# Reading a nanobody interface with a ribonuclease P protein

The target is the ribonuclease P protein component from Crocinitomicaceae.

Target sequence: MNQGFGKEYKLCSRKIIDALFNEGEGIKSYPFMIRYQITSLPKEIPFQIVITAPKRNFKRAVDRNRIKRLMREVFRKNRHQLEERLQKSNQQLALFIMYTGREMPDYSLIELKLQKALLKLNEALQIEN

Starting nanobody, numbered sequentially along its chain: EVQLVESGGGLVQPGGSLRLSCAASGFTFSDYYMSWVRQAPGKGLEWIGRISTDGSPYYNPSLESLVTISRDNSKNTLYLQMNSLRAEDTATYYCARAEYPGSPLLELLEYWGQGTTVTVSS

Computed backbone of the complex, before any changes:
Amino acid sequence: MNQGFGKEYKLCSRKIIDALFNEGEGIKSYPFMIRYQITSLPKEIPFQIVITAPKRNFKRAVDRNRIKRLMREVFRKNRHQLEERLQKSNQQLALFIMYTGREMPDYSLIELKLQKALLKLNEALQIEN
Amino acid sequence: EVQLVESGGGLVQPGGSLRLSCAASGFTFSDYYMSWVRQAPGKGLEWIGRISTDGSPYYNPSLESLVTISRDNSKNTLYLQMNSLRAEDTATYYCARAEYPGSPLLELLEYWGQGTTVTVSS
């Protein structure tokens, strides 16, 4: 079972990202904004994801990279429920998560708030199925 | 350095038409989705739409009947055609480079032009 967070999980397809924003669904759970869509991916994995922090709020790349690293670590530790759901239903997910806060977060804030956002995502996917 | 320069703004009568241009330099224009955004006096920013690298546009649904976005990759130029203009279309119009295809989110537009002002008045 792949527990890593390698390049295959990175959502890079222009068409999928475009559809994600035009046709996908949204969840707001401050300080996170999530777009998601059940769709076919170019690889045989349960999901692909963009994790980002906007340059408009954080002008230094070192700050944005730190936020993204914290988000990736928390997501990696909390993804198993999502993966099990997708595998059980034979579905794949395109996912976009942005940090919308204006202040630099620490790990504890990201952990608490992203876990809450992921709970909302899992609940939303239950209703759609 | 990335530069986006809008032009074509001015005074137009209600019901009139106007075509705005955005000249791009400092990057490979054909590799990027591009967006138009406007800001009416005293109001917030409003996303108008975006256009893909191959010229396929997508619009803010509230503005879809009013605007046409196009691009000419050979000229590194983005266009906004506006028809049947009304007073509420008075705004500063900005072009911006989209870092994420399809996104209407203003927070994801990192490079903006200086804007060109359109005034719709009798």

All structures and changes in binding described here are computed predictions, not measurements.

## CDR3 against the target's helix and strands

The first mutant carries P101R and loses on predicted affinity to the reference, meaning the best design so far, here the starting nanobody. In the binder's CDR3 loop, Pro101 rests against the target's helical residues Arg14 and Ile17. With arginine there, the binder cannot be placed reliably. A long, positive side chain plausibly suits this spot poorly, since it replaces a compact ring beside another arginine. Pro101 stays.

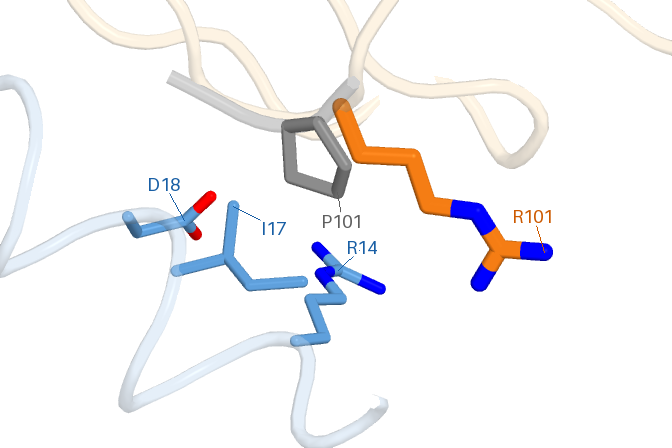
P101R is shown with the old side chain in gray, the new one in orange, and target residues Arg14, Ile17 and Asp18 in blue. Only one of the repeated predictions is pictured each time, with dashes for its possible hydrogen bonds; the text goes by what most predictions agree on, which may be fewer bonds.

Of the reference and the L105W mutant, the better predicted binder is the mutant. The binder's Leu105 contacts only Met33, on a target strand. Tryptophan keeps that contact and extends to the target's Phe21, Ile34, Arg35, Phe96 and Met98. Its broad ring appears to cover a largely nonpolar surface that leucine cannot span. This mutant becomes the reference.

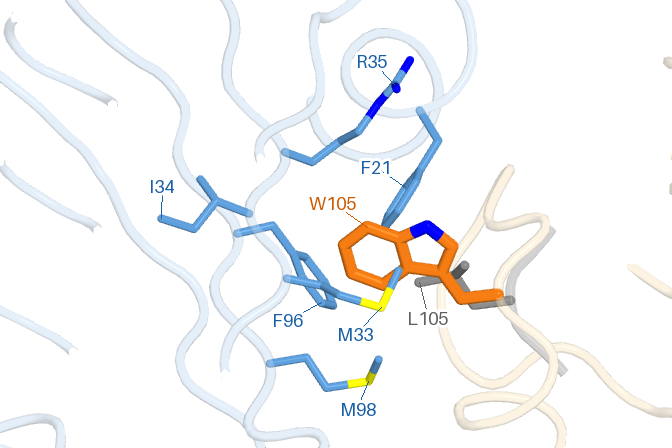
L105W is shown with target residues Phe21, Met33, Ile34, Arg35, Phe96 and Met98.

The mutant combining P101Q and E110V is expected to bind far less strongly than the reference. The binder's Pro101 lies against target Arg14, Ile17 and Asp18, and its Glu110 against target Lys55. The mutant yields no dependable model of the complex. Losing proline's rigidity could matter, as could removing a negative charge near lysine, but the pair does not separate these effects.

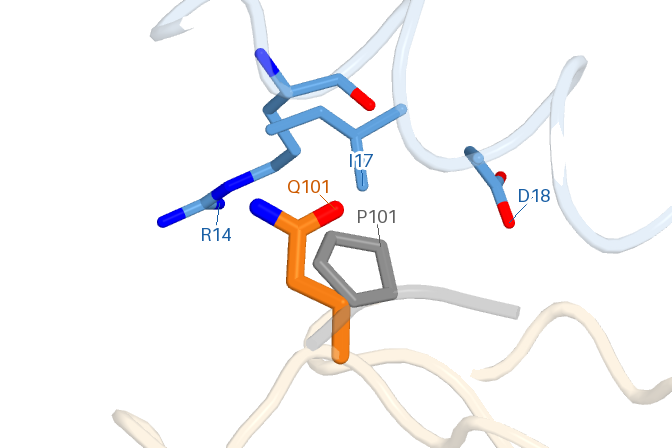
P101Q is shown with target residues Arg14, Ile17 and Asp18.

Against the reference, the mutant with P104Y and W105F loses heavily on predicted affinity. The binder's Pro104 leans on target Phe21, part of the patch that its neighbor Trp105 covers. How the mutant would sit is uncertain. Replacing proline may loosen the loop, while the smaller ring at 105 may cover less of the target.

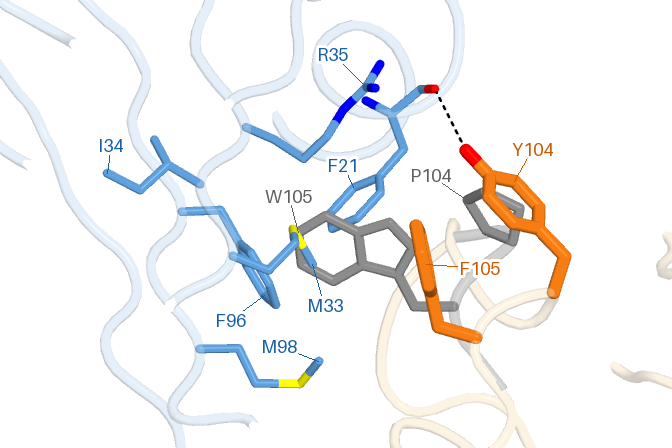
P104Y and W105F are shown with target residues including Phe21, Met33, Phe96 and Met98.

## The helix around target Asp18, Phe21 and Asn22

Between the reference and the mutant with R50N and G102H, the reference is by far the better predicted binder. The binder's Arg50, in CDR2, forms a salt bridge with target Asp18 and a hydrogen bond to target Asn22. Its Gly102 grazes both of these and target Phe21. No convincing bound arrangement emerges for the mutant. Histidine may lack room where glycine approaches the helix, though neither edit is tested alone.

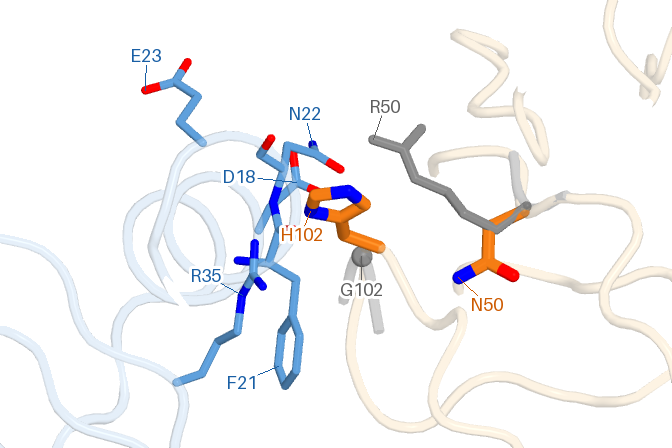
R50N and G102H are laid onto the earlier design's pose, near target residues including Asp18, Phe21 and Asn22.

With Y32A and R50E, the nanobody is predicted to bind much more weakly than the reference. The binder's Tyr32, in CDR1, has no lasting contact with the target, while its Arg50 pairs with target Asp18. The mutant's contacts cannot be trusted, but glutamate would presumably turn that attraction into repulsion. Removing the tyrosine ring might also disturb the binder's own loops.

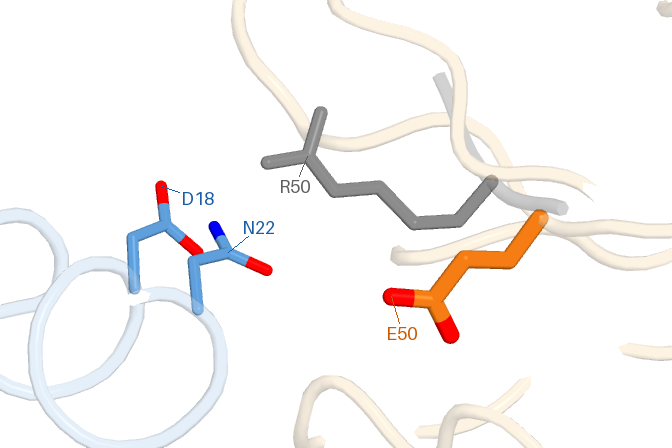
R50E is shown with target residues Asp18 and Asn22.

The mutant with P104F and W105F trails the reference in computed affinity. On the binder, Phe104 touches target Phe21 as proline does, and Tyr100 gains contact with target Thr52. Phe105 retains the target's Phe21, Met33, Arg35 and Met98 but loses Ile34 and Phe96, a shrinkage that may explain the decline. The earlier pairing of P104Y with W105F fares worse and differs only by a hydroxyl group, which suggests that this group is unwelcome at 104.

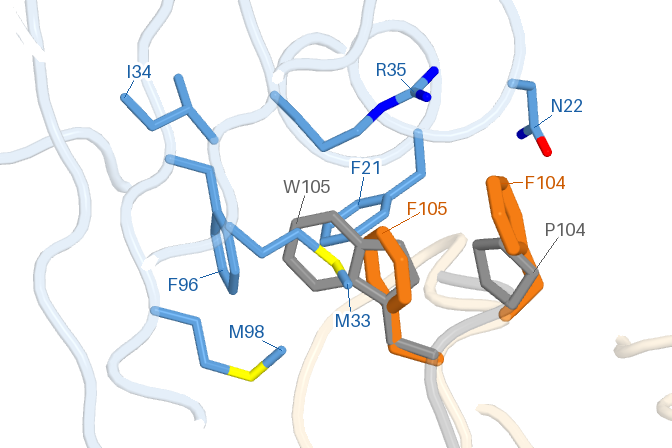
P104F and W105F are shown with target residues including Phe21, Met33, Ile34 and Phe96.

## The strand surface and the interface rim

Of the reference and the Y100R mutant, the predictions strongly prefer the reference. The binder's Tyr100 lies on Val50 and Phe96 of the target's strands. The arginine mutant finds no reliable placement, possibly because it brings a charge onto a nonpolar surface better matched by an aromatic ring.

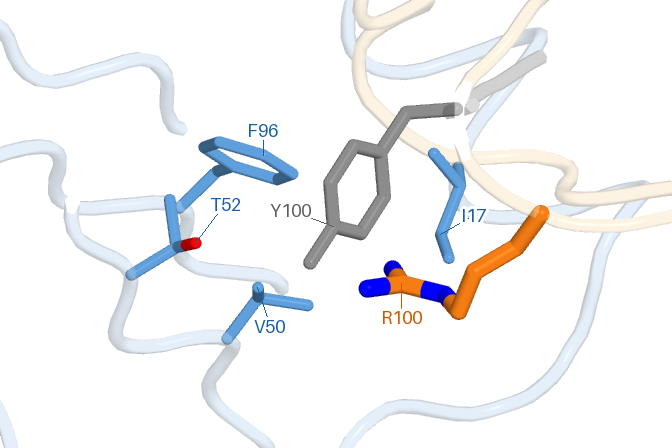
Y100R is laid onto the earlier design's pose, with target residues Ile17, Val50, Thr52 and Phe96.

The mutant carrying Y100I and L108I is expected to bind far less tightly than the reference. The binder's Tyr100 and Leu108 meet at target Phe96, with Leu108 also reaching target Met98. Both replacements are hydrophobic, yet the bound structure becomes uncertain. Shape may therefore matter too: isoleucine branches close to the backbone and fills space differently from either original residue.

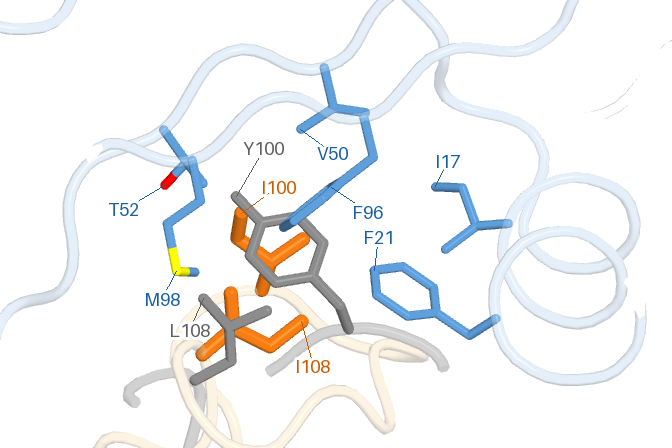
Y100I and L108I are shown with target residues including Val50, Thr52, Phe96 and Met98.

Y58T together with E107W loses to the reference by a wide margin in modelled affinity. The binder's Tyr58, in CDR2, only brushes target Asn22, while its Glu107 sits against target Pro54 and Met98, where a loop adjoins the strand surface. Tryptophan might crowd this corner, but there is no trustworthy mutant structure to show it.

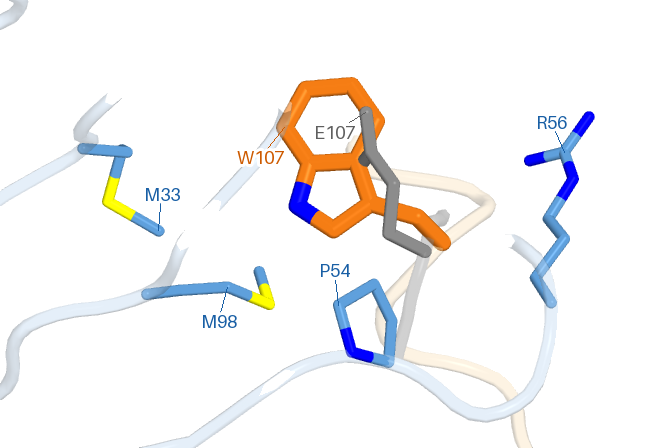
E107W is shown with target residues Met33, Pro54, Arg56 and Met98.

Between the reference and the mutant with Y58K and E110D, the far better predicted binder is the mutant. Its Lys58 settles against target Asn22, and Asp110 keeps glutamate's contact with target Lys55 while adding a salt bridge. The shorter acid may position its charge better, although the gain cannot be assigned to either edit. Elsewhere, the binder's Tyr100 gains target Thr52 and its Trp105 loses target Ile34. Both edits join L105W in the new reference.

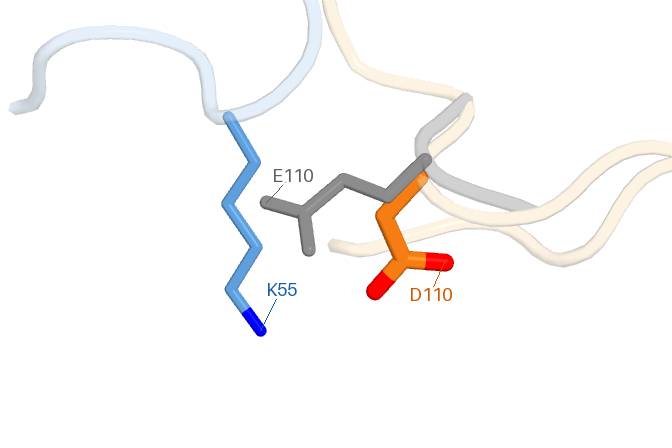
E110D is shown with target residue Lys55.

## CDR3 and its neighbors across the site

The W105I mutant is predicted to bind less strongly than this reference. The binder's Ile105 still touches target Phe21 and Met33 but no longer reaches Arg35, Phe96 or Met98. Together with the leucine and phenylalanine results, this suggests that the position rewards the breadth of tryptophan's ring. Trp105 stays.

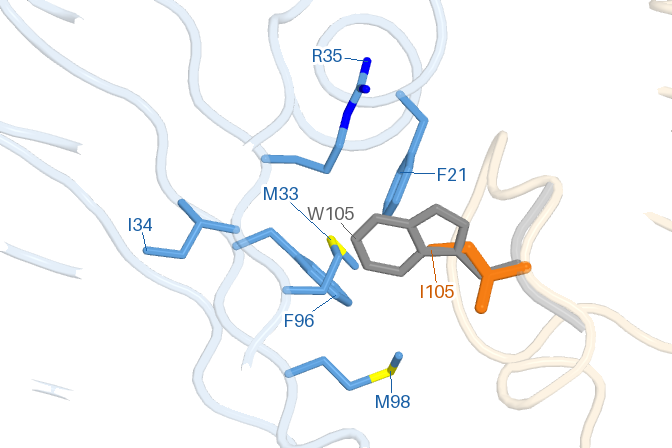
W105I is shown with target residues including Phe21, Met33, Arg35, Phe96 and Met98.

Against the reference, the mutant with Y32F and G102D falls far behind on predicted affinity. The binder's Tyr32 now skims target Arg14, and its Gly102 remains close to target Asp18, Phe21 and Asn22. The mutant's placement is unresolved. Aspartate could crowd the helix and repel Asp18, although a contribution from Y32F cannot be excluded.

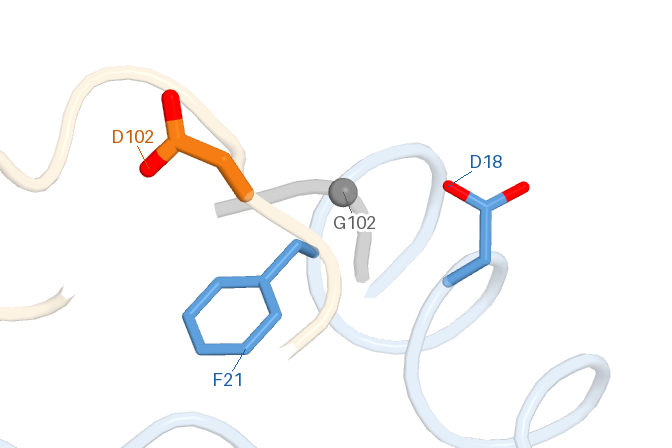
G102D is laid onto the earlier design's pose, with target residues Asp18 and Phe21.

When P101R is made in the current reference, the better predicted binder of the two is the reference, by a large margin. The binder's Arg101 forms a salt bridge with target Asp18, but loses proline's contact with target Ile17 and lies against the like-charged target Arg14. The binder's Arg50 exchanges its own bridge to Asp18 for a hydrogen bond to target Asn22. Its Asp31 loses a backbone hydrogen bond to Arg14, and its Tyr100 loses Ile17. The new salt bridge apparently cannot repay the disruption around it.

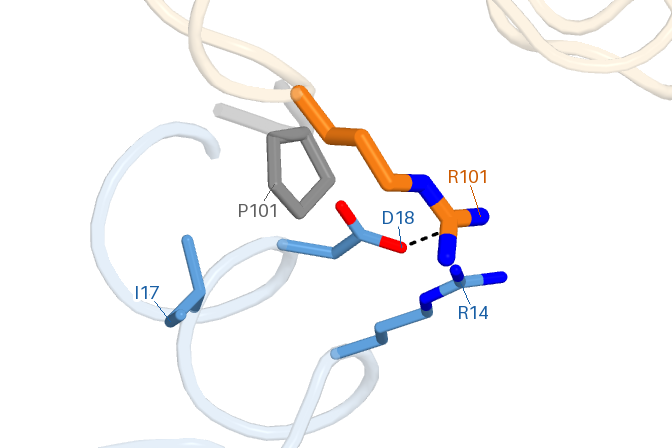
P101R is shown beside target residues Arg14, Ile17 and Asp18.

The mutant with Y32N and E107G is expected to bind much less strongly than the reference. The binder's Asn32 gives up tyrosine's faint contact with target Arg14. Its Gly107 only grazes target Pro54 and Arg56, whereas glutamate rests on Pro54 and Met98. Lost side-chain contact and a more flexible CDR3 are plausible costs, though the CDR1 edit may share responsibility.

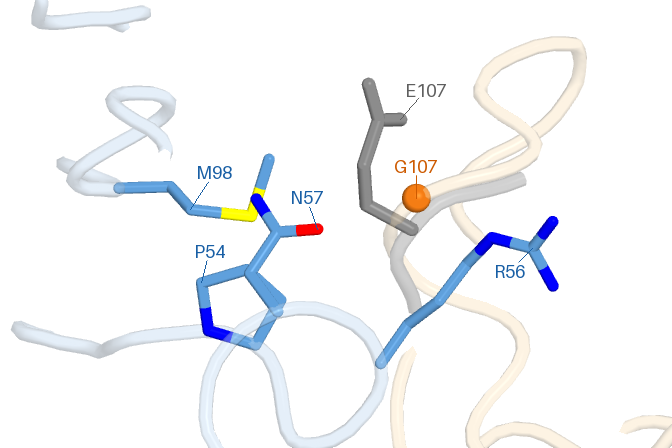
E107G is shown with target residues Pro54, Arg56, Asn57 and Met98.

Against the reference, the mutant with R50H and S103T wins on predicted affinity. The binder's His50 has no consistent target contact, so the salt bridge to target Asp18 disappears, while Thr103 lies on target Phe21 as serine does. The binder's Leu108 gains target Pro54, and its Lys58 sits less snugly against target Asn22. Threonine's extra methyl group may suit the aromatic ring, but the contacts do not clearly explain the gain, and neither edit is isolated. Both are carried forward.

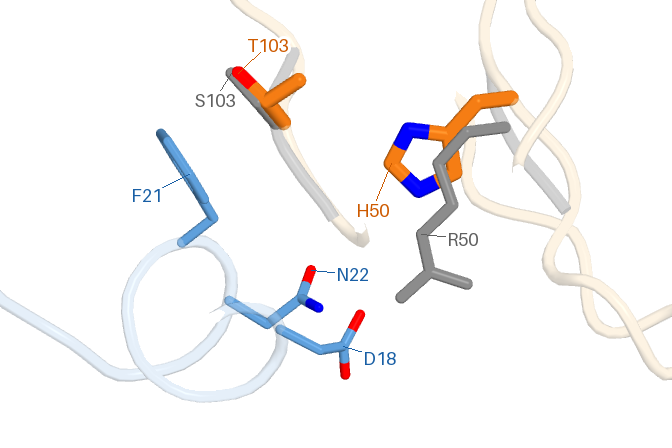
R50H and S103T are shown with target residues Asp18, Phe21 and Asn22.

## The interface as a whole

The best design overall carries R50H, Y58K, S103T, L105W and E110D. It is predicted to bind far better than the starting nanobody, and its interface is modelled with confidence.

Final sequence: EVQLVESGGGLVQPGGSLRLSCAASGFTFSDYYMSWVRQAPGKGLEWIGHISTDGSPKYNPSLESLVTISRDNSKNTLYLQMNSLRAEDTATYYCARAEYPGTPWLELLDYWGQGTTVTVSS

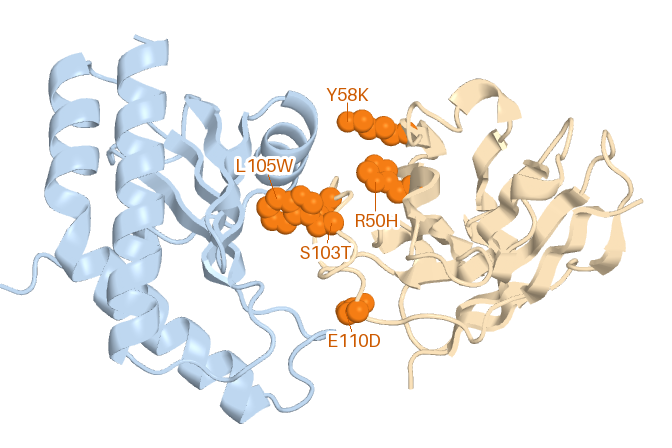
The whole final complex is shown with the target in pale blue, the binder in pale orange, and side chains that differ from the start as orange spheres.

The predictions favor a CDR3 that covers the target's nonpolar helix and strand surfaces with well-fitted side chains. The clearest preferences in the binder are tryptophan at 105, spanning target Phe21, Met33, Arg35, Phe96 and Met98; tyrosine at 100, lying on target Ile17, Val50 and Phe96 and hydrogen bonding to Thr52; and proline at 101, against target Arg14 and Ile17. Paired edits give less direct support to the binder's Gly102, Thr103, Pro104, Glu107 and Leu108.

Around this core, the favored design makes polar contacts: binder Asp31, Tyr33, Lys58 and Glu99 hydrogen bond to target Arg14, Asp18, Asn22 and the Lys55 backbone, respectively. Lys58 and Asp110 are favored as a pair, although the Asp110 salt bridge is not among the final model's contacts, and a salt bridge from binder position 50 is dispensable. The predictions argue against arginine at binder positions 100 and 101, against smaller side chains at 105 and, more tentatively, against added bulk at 102 or drastic changes of size at 107.